# Shaping a minibinder against a phasin domain-containing protein

The target was a phasin domain-containing protein from Candidatus Magasanikbacteria, or possibly one domain of it.

Target sequence: MPNNLSYLYKNILPSLGLRDLPTDKQEQMLLKIGDIIFKRVLIRAIDSMSEAAKIEYEKLLKTKDADAGAALDFFRAKLPNFDQLVADEVAGFKKEAAEIMAQVKPATA

Its site was broad and mostly helical, with hydrophobic side chains set among charged ones. We began with a helical minibinder of 86 residues.

Starting binder: MDIYDEILERLAERFKEVPEDFMPVKFIKQAIHILFSYIKSSGYTPEQIKDFLRVLKNGYSKQLKDYPEARKAVIEEIDKLIKKVN

Predicted starting complex, target first:
Amino acid sequence: MPNNLSYLYKNILPSLGLRDLPTDKQEQMLLKIGDIIFKRVLIRAIDSMSEAAKIEYEKLLKTKDADAGAALDFFRAKLPNFDQLVADEVAGFKKEAAEIMAQVKPATA
Amino acid sequence: MDIYDEILERLAERFKEVPEDFMPVKFIKQAIHILFSYIKSSGYTPEQIKDFLRVLKNGYSKQLKDYPEARKAVIEEIDKLIKKVN
């Protein structure tokens, strides 16, 4: 594992520096960021589908050998704006992170 | 308190619409594929993409320690994606 994982955040959280954090902390942050953003993307995509598309998606979920990559292809086929939805969620996360960072002042930095 | 812990706590609170305890393995796998697609389009090199996926693998291995079948399924999916990176 690289000793410094901050380059992995540049396209997601460019304003959130990782200076001297231990590698295990950087891993925890990356996983948490993914949970916040991409679970929400999944829920928003499902909510945006027509009722007919939701029924198709439910059948996809029940297929025992379903390829998880097929869900991505399904979202792109059913939601013409899916890639924009992903971009919007990432941008919203960046905006909220920047606002919170501005409110949280280091006491003794 | 670690400033990054506070930032993540506040972000999780603002995004509380996502139930933290509702995470079927199928949703985890799909979220990983969405993330993978996003990082592939974000200017990372193949080696950086593999590093990203290895970080996720280590993280899910720890997060799912009490759910060995789920952990295995998620790790296998991530390993499959690592093999697809040229």

Every structure and effect described here was computed, with predicted models judged at their interface and nothing measured. Each round mutated the running best. Mutated residues always belong to the binder, and the partners they touch belong to the target.

## Helix 2 and its surroundings

Round 1 was S37->L/Y38->I, both in helix 2. S37 had hydrogen-bonded to target R76, and Y38 had rested against F38, V86 and V90. The pair ranked worse. In a shifted pose, leucine touched L72 and isoleucine kept only the two valines. Giving up a hydrogen bond and an aromatic contact may have cost more than the new packing returned.

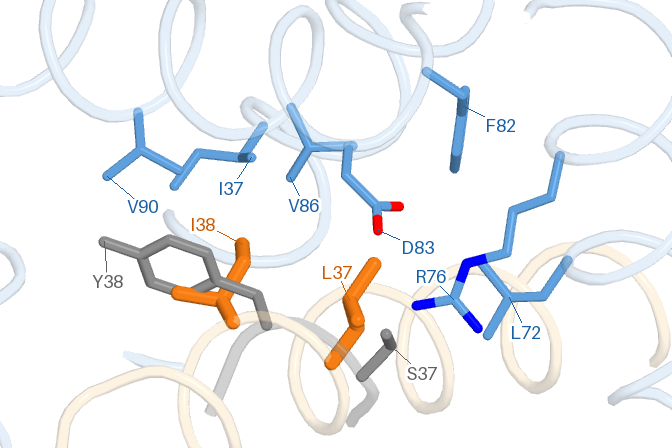
S37->L/Y38->I near target L72, R76, V86 and V90, with old side chains gray, new ones orange and target residues blue. Here and below, any dashes link polar atoms that lie close in one sampled model; the text follows the consensus of the predictions, so the two can differ.

In round 2, E17->R/K26->L, the loop glutamate had formed salt bridges with target R40 and R44, while the helix 2 lysine had touched L61 and bonded to its backbone. These mutations were predicted to be harmful. Leucine lay against L61, A66 and A68, but its side chain could donate no hydrogen bond. Arginine found no lasting partner, plausibly repelled by the target's own arginines.

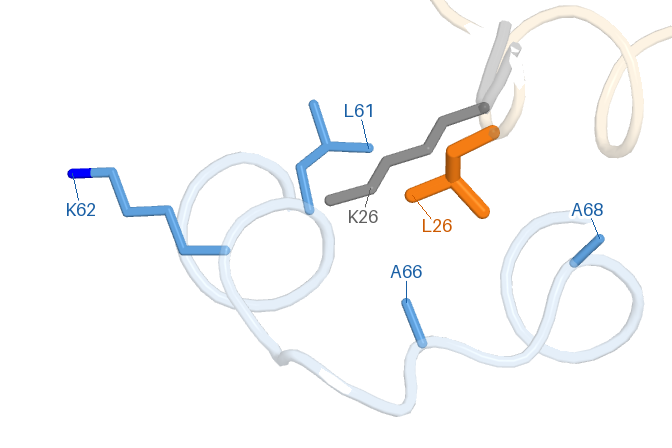
K26->L beside target L61, K62, A66 and A68.

Round 3 brought H33->A/Q63->E. The histidine had covered target A68 and G69, and Q63, in helix 3, had grazed L31 and D35. This ranked far worse, and no reliable pose emerged. Alanine may have left a gap, or glutamate may have been repelled by D35.

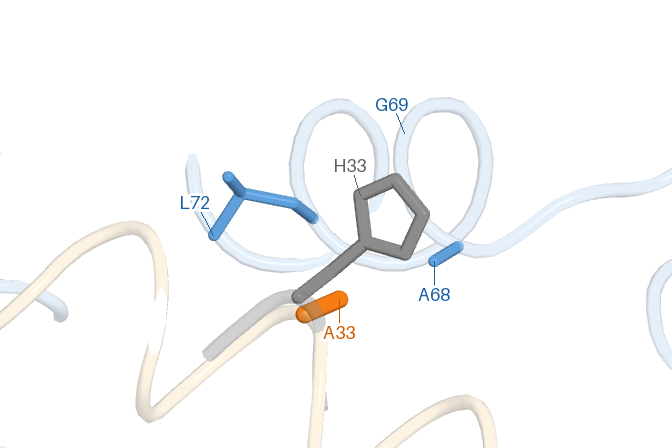
H33->A near target A68, G69 and L72.

Round 4 tried I34->Y/E77->A. I34 had nestled among target F38, V41, L42 and F82, whereas E77, in helix 4, had only brushed A68. The change was predicted to destabilize the complex severely, leaving the binding mode uncertain. I suspect tyrosine was too bulky and polar for that pocket, though it was never tested alone.

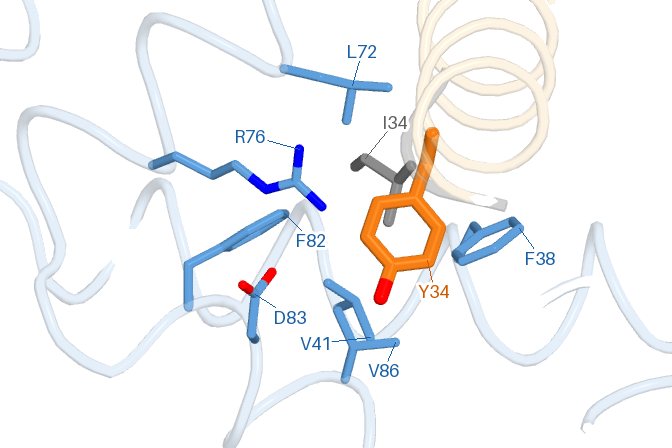
I34->Y among target F38, V41, L72, F82 and V86.

## The loops and the flanking helices

Round 5, E20->L/Y44->S, changed two loops. E20 had lacked a regular partner, while Y44 had leaned on target L8 and bonded to its backbone. The variant ranked better and became the running best. Leucine reached I36, and serine just skimmed Y7. New hydrophobic contact may have outweighed the lost tyrosine, but the two effects could not be separated.

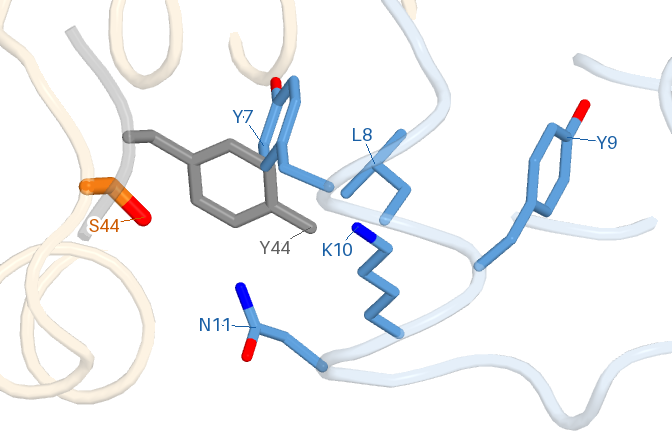
Y44->S alongside target Y7, L8 and N11.

On that background, round 6 made I3->L/R10->T/Q30->E. In helix 1, I3 had touched target K105, and R10 had lain along I100 and V104. Q30, in helix 2, had contacted F38 and A71 and hydrogen-bonded to Y57. The trio was predicted to be very harmful, and the model could not place the binder with confidence. Burying a charge at position 30 was one possible cause, and shortening the side chain at 10 another.

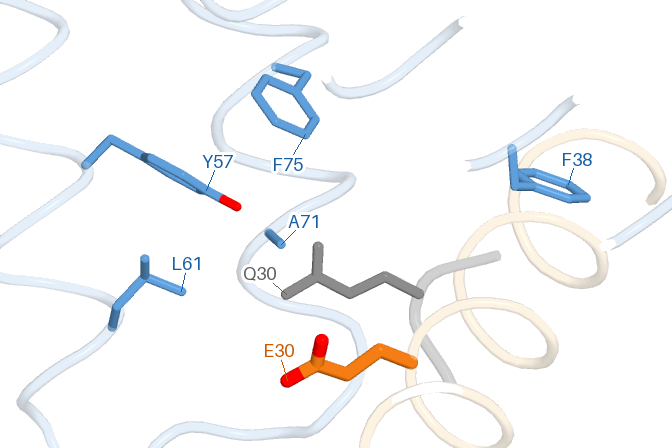
Q30->E amid target F38, Y57, L61, A71 and F75.

Round 7 was M23->Q/F52->Y. The loop methionine had met target D35, F38 and K39, and F52, in helix 3, had sat against L8, I12 and L30. Together they were predicted to stabilize the complex, so both were kept. Glutamine had no consistent partner yet. Tyrosine retained L8 and L30 and added Y7, including a hydrogen bond through its own backbone. That closer association may have helped, though the contacts did not show a role for the new hydroxyl.

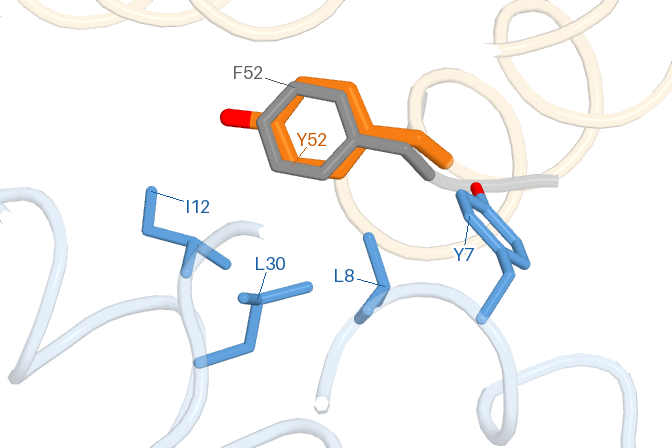
F52->Y with target Y7, L8, I12 and L30.

## Helix 1 and the face of helix 2

Round 8 introduced F27->E/E77->F. F27, in helix 2, had spread across target D35, F38, K39 and L42, and E77 had sat near the like-charged D67. The result ranked far worse, with no trustworthy pose. Any relief of repulsion at 77 was probably swamped by replacing a well-packed ring with an acid near D35.

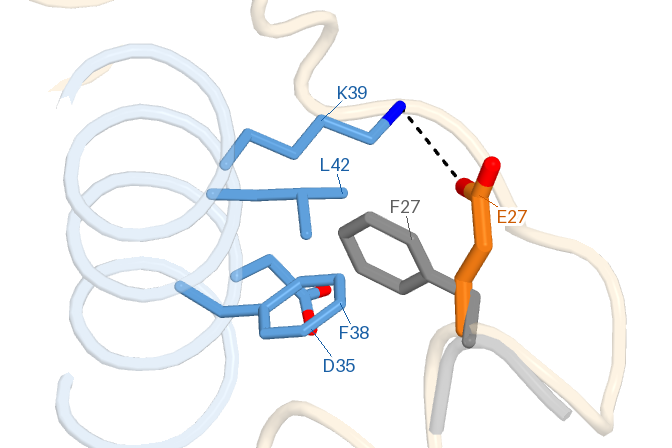
F27->E facing target D35, F38, K39 and L42.

In round 9, R14->H/K29->E, the helix 1 arginine had been only lightly touching target E96, and the helix 2 lysine had rested on A68. A large destabilization was predicted. Histidine bonded to E96 and touched I100, and glutamate stayed on A68. The pose moved, however, and binder Y4 lost its hold on target L16. The local contacts alone did not explain the drop.

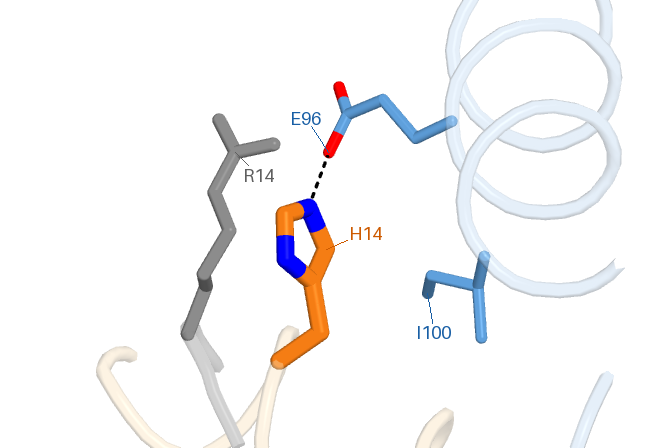
R14->H by target E96 and I100, with the old binder laid onto the new pose.

Round 10 paired L8->F/D51->N. L8, in helix 1, had been surrounded by target M29, K32, I33, I36 and F93, while D51, in helix 3, had touched Y7. This was predicted to be strongly harmful, and the docking became uncertain. The leucine's pocket may have had no room for a ring.

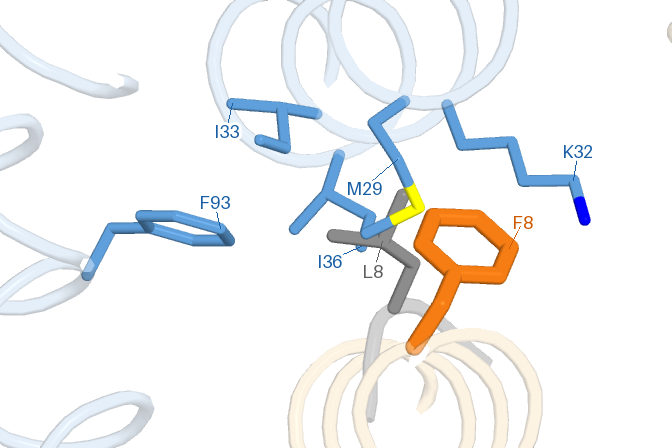
L8->F among target M29, K32, I33, I36 and F93.

For round 11, the mutations were Y4->T/I49->F. Y4, in helix 1, had contacted target L16, L18, L21, M29 and M101 and bonded to the backbone of L16 and G17. I49, in helix 3, had made no lasting contact. The design ranked far worse and gave no dependable pose. Threonine was probably too small to fill the tyrosine's place.

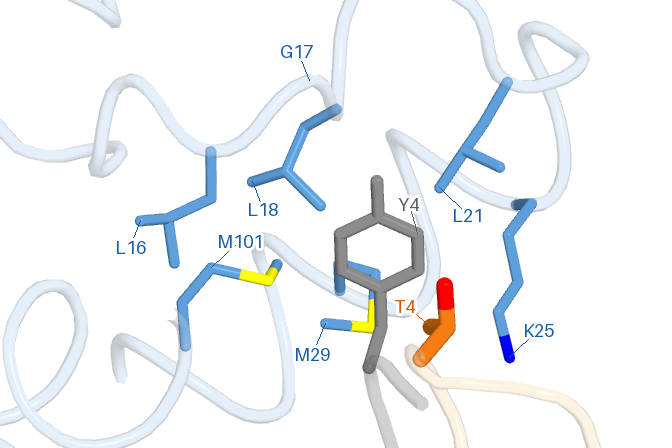
Y4->T near target L16, L18, L21, M29 and M101, with the variant laid onto the earlier design's pose.

## The loop between helices 1 and 2, and its neighbors

Round 12 combined F15->D/K29->D/H33->Q. F15, in the loop, had lain against target R40 and I43; K29 had touched A68; and H33 had covered A68 and G69. The predicted harm was large, with no convincing arrangement of the two chains. As in round 9, an acid at 29 came near target D67, which may have repelled it, although either companion mutation could have contributed.

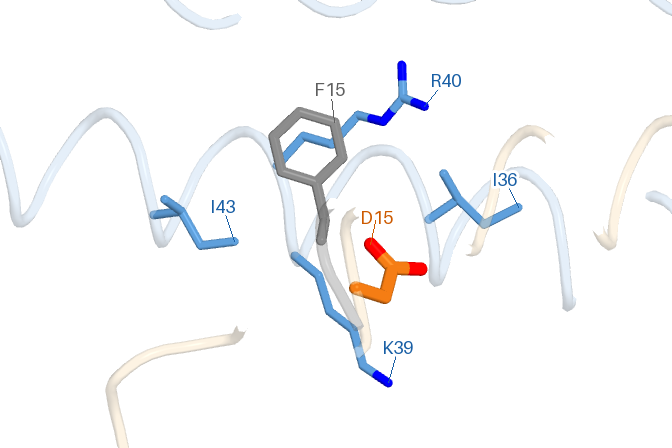
F15->D near target I36, K39, R40 and I43.

Round 13 was F15->V/K26->Q/A31->Q. F15 had those same partners, K26 had touched target L61 and bonded to the backbone of L61 and T63, and A31 had contacted F38. This set was predicted to be helpful and became the running best. Valine met K39 and R40. Q26 bonded to the backbone of T63, K64 and A66, while Q31 lay along G34, D35 and F38 and bonded to the backbone of D35. Binder D21 also reached target E58 and K62. Glutamine's amide can both donate and accept hydrogen bonds, which probably suited these exposed backbone groups, but credit belonged to the three together.

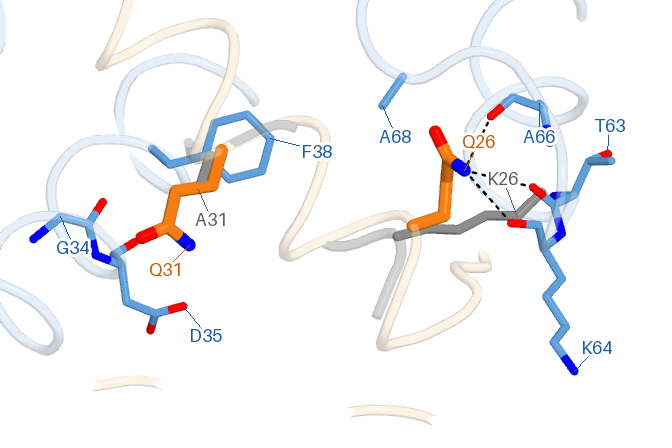
K26->Q/A31->Q with target G34, D35, F38, T63, K64 and A66.

Round 14 made Y4->F/L20->S/Y38->L. Y4 had bonded to the backbone of target L16 within its hydrophobic pocket. L20 by now sat against I46, Y57, E58 and L61. Y38 had contacted V86, A87, V90 and N11, bonding to the latter's backbone. The combination ranked far worse. Phenylalanine kept most of the pocket but lost M29 and the hydrogen bond, serine had no stable partner, and leucine held only V86 and V90. Losing two backbone bonds and the loop's hydrophobic anchor likely added up.

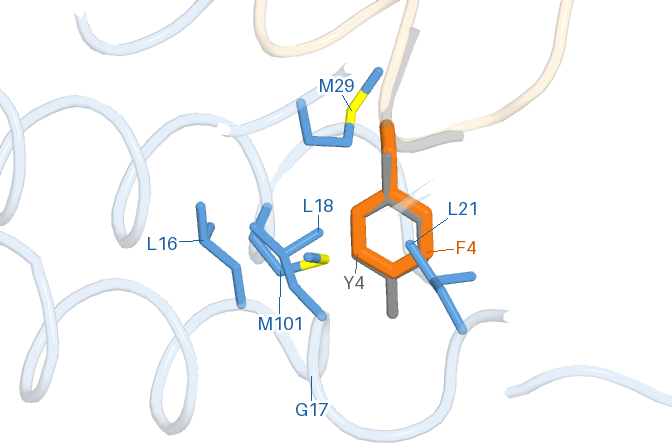
Y4->F among target L16, G17, L18, L21, M29 and M101.

In round 15 came R14->A/F27->M/Q63->R. R14 had now formed a salt bridge with target E96, F27 had pressed on F38, K39 and L42, and Q63 had touched L31. These were predicted to destabilize the complex. Arginine at 63 gained a salt bridge to D35, but alanine lost the one to E96, methionine lost K39, and binder D21 let go of target E58 and K62. One new ion pair apparently did not cover those losses.

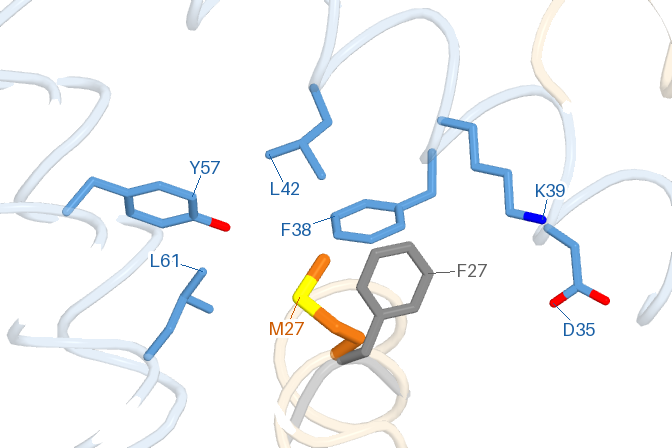
F27->M near target F38, K39, L42 and L61.

Round 16 tested K16->R/R54->N. The loop lysine had touched target I43, and R54, in helix 3, had no persistent partner. The pair was predicted to be harmless, ranking about the same, and was not carried forward. Arginine kept I43 and added a salt bridge to D47, while asparagine stayed unengaged. Binder D51 lost its hydrogen bond to target Y7, so small gains and losses may have canceled.

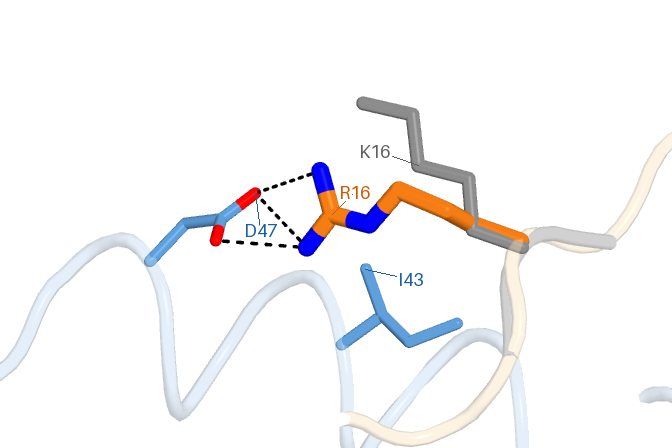
K16->R beside target I43 and D47.

Round 17 was Q23->I/Q31->L. Q23 had come to touch target K62 and K64, with a backbone-to-backbone bond to L61. Q31 had lain along G34, D35 and F38, bonded to the backbone of D35. The variant ranked far worse, without a credible pose. Leucine could not supply an amide's hydrogen bond, and the branched isoleucine may have disturbed the loop.

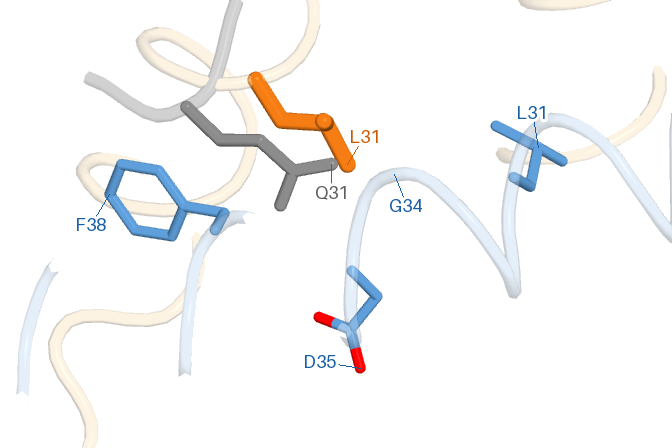
Q31->L near target L31, G34, D35 and F38.

## The whole interface

The best design came from round 13 and carried F15->V/E20->L/M23->Q/K26->Q/A31->Q/Y44->S/F52->Y. It ranked far better than the start, with a confidently predicted interface.

Final binder: MDIYDEILERLAERVKEVPLDFQPVQFIKQQIHILFSYIKSSGSTPEQIKDYLRVLKNGYSKQLKDYPEARKAVIEEIDKLIKKVN

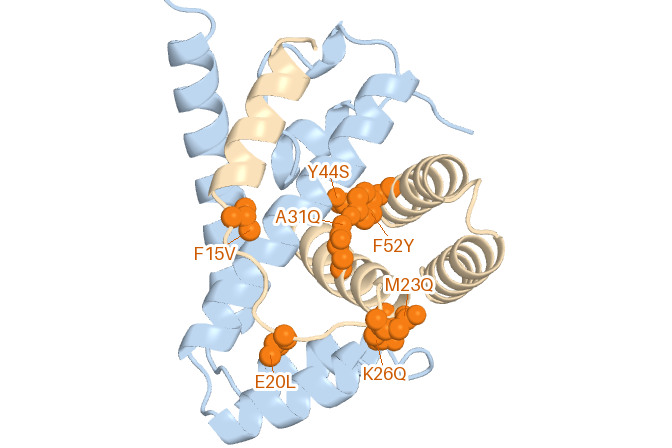
The final complex, with the target pale blue, the binder pale orange and side chains that differ from the start as orange spheres.

So what did this target want? Because mutations always came in groups, each position's role remained an inference. The predictions favored a binder with hydrophobic anchors spread along the site: Y4 in the pocket around target L16 and M29, L8 against I33 and I36, L20 against Y57 and L61, F27 and I34 around F38, Y38 over V86 and V90, and Y52 by Y7 and L30.

Between those anchors, they favored neutral hydrogen-bonding side chains. Binder Q26, Q31, Y4 and Y38 reached the target's backbone, while Q30 met target Y57 and S37 met R76. Binder H33 over target A68 and G69, and R14 opposite E96, also appeared worth keeping.

The predictions disfavored variants that enlarged the snug residues at binder positions 8 and 34, trimmed the aromatics at 4, 27 and 38, put acids at 27, 29 or 30, or placed leucine at 26 or 31. An added salt bridge was not enough to improve either design that gained one at position 16 or 63.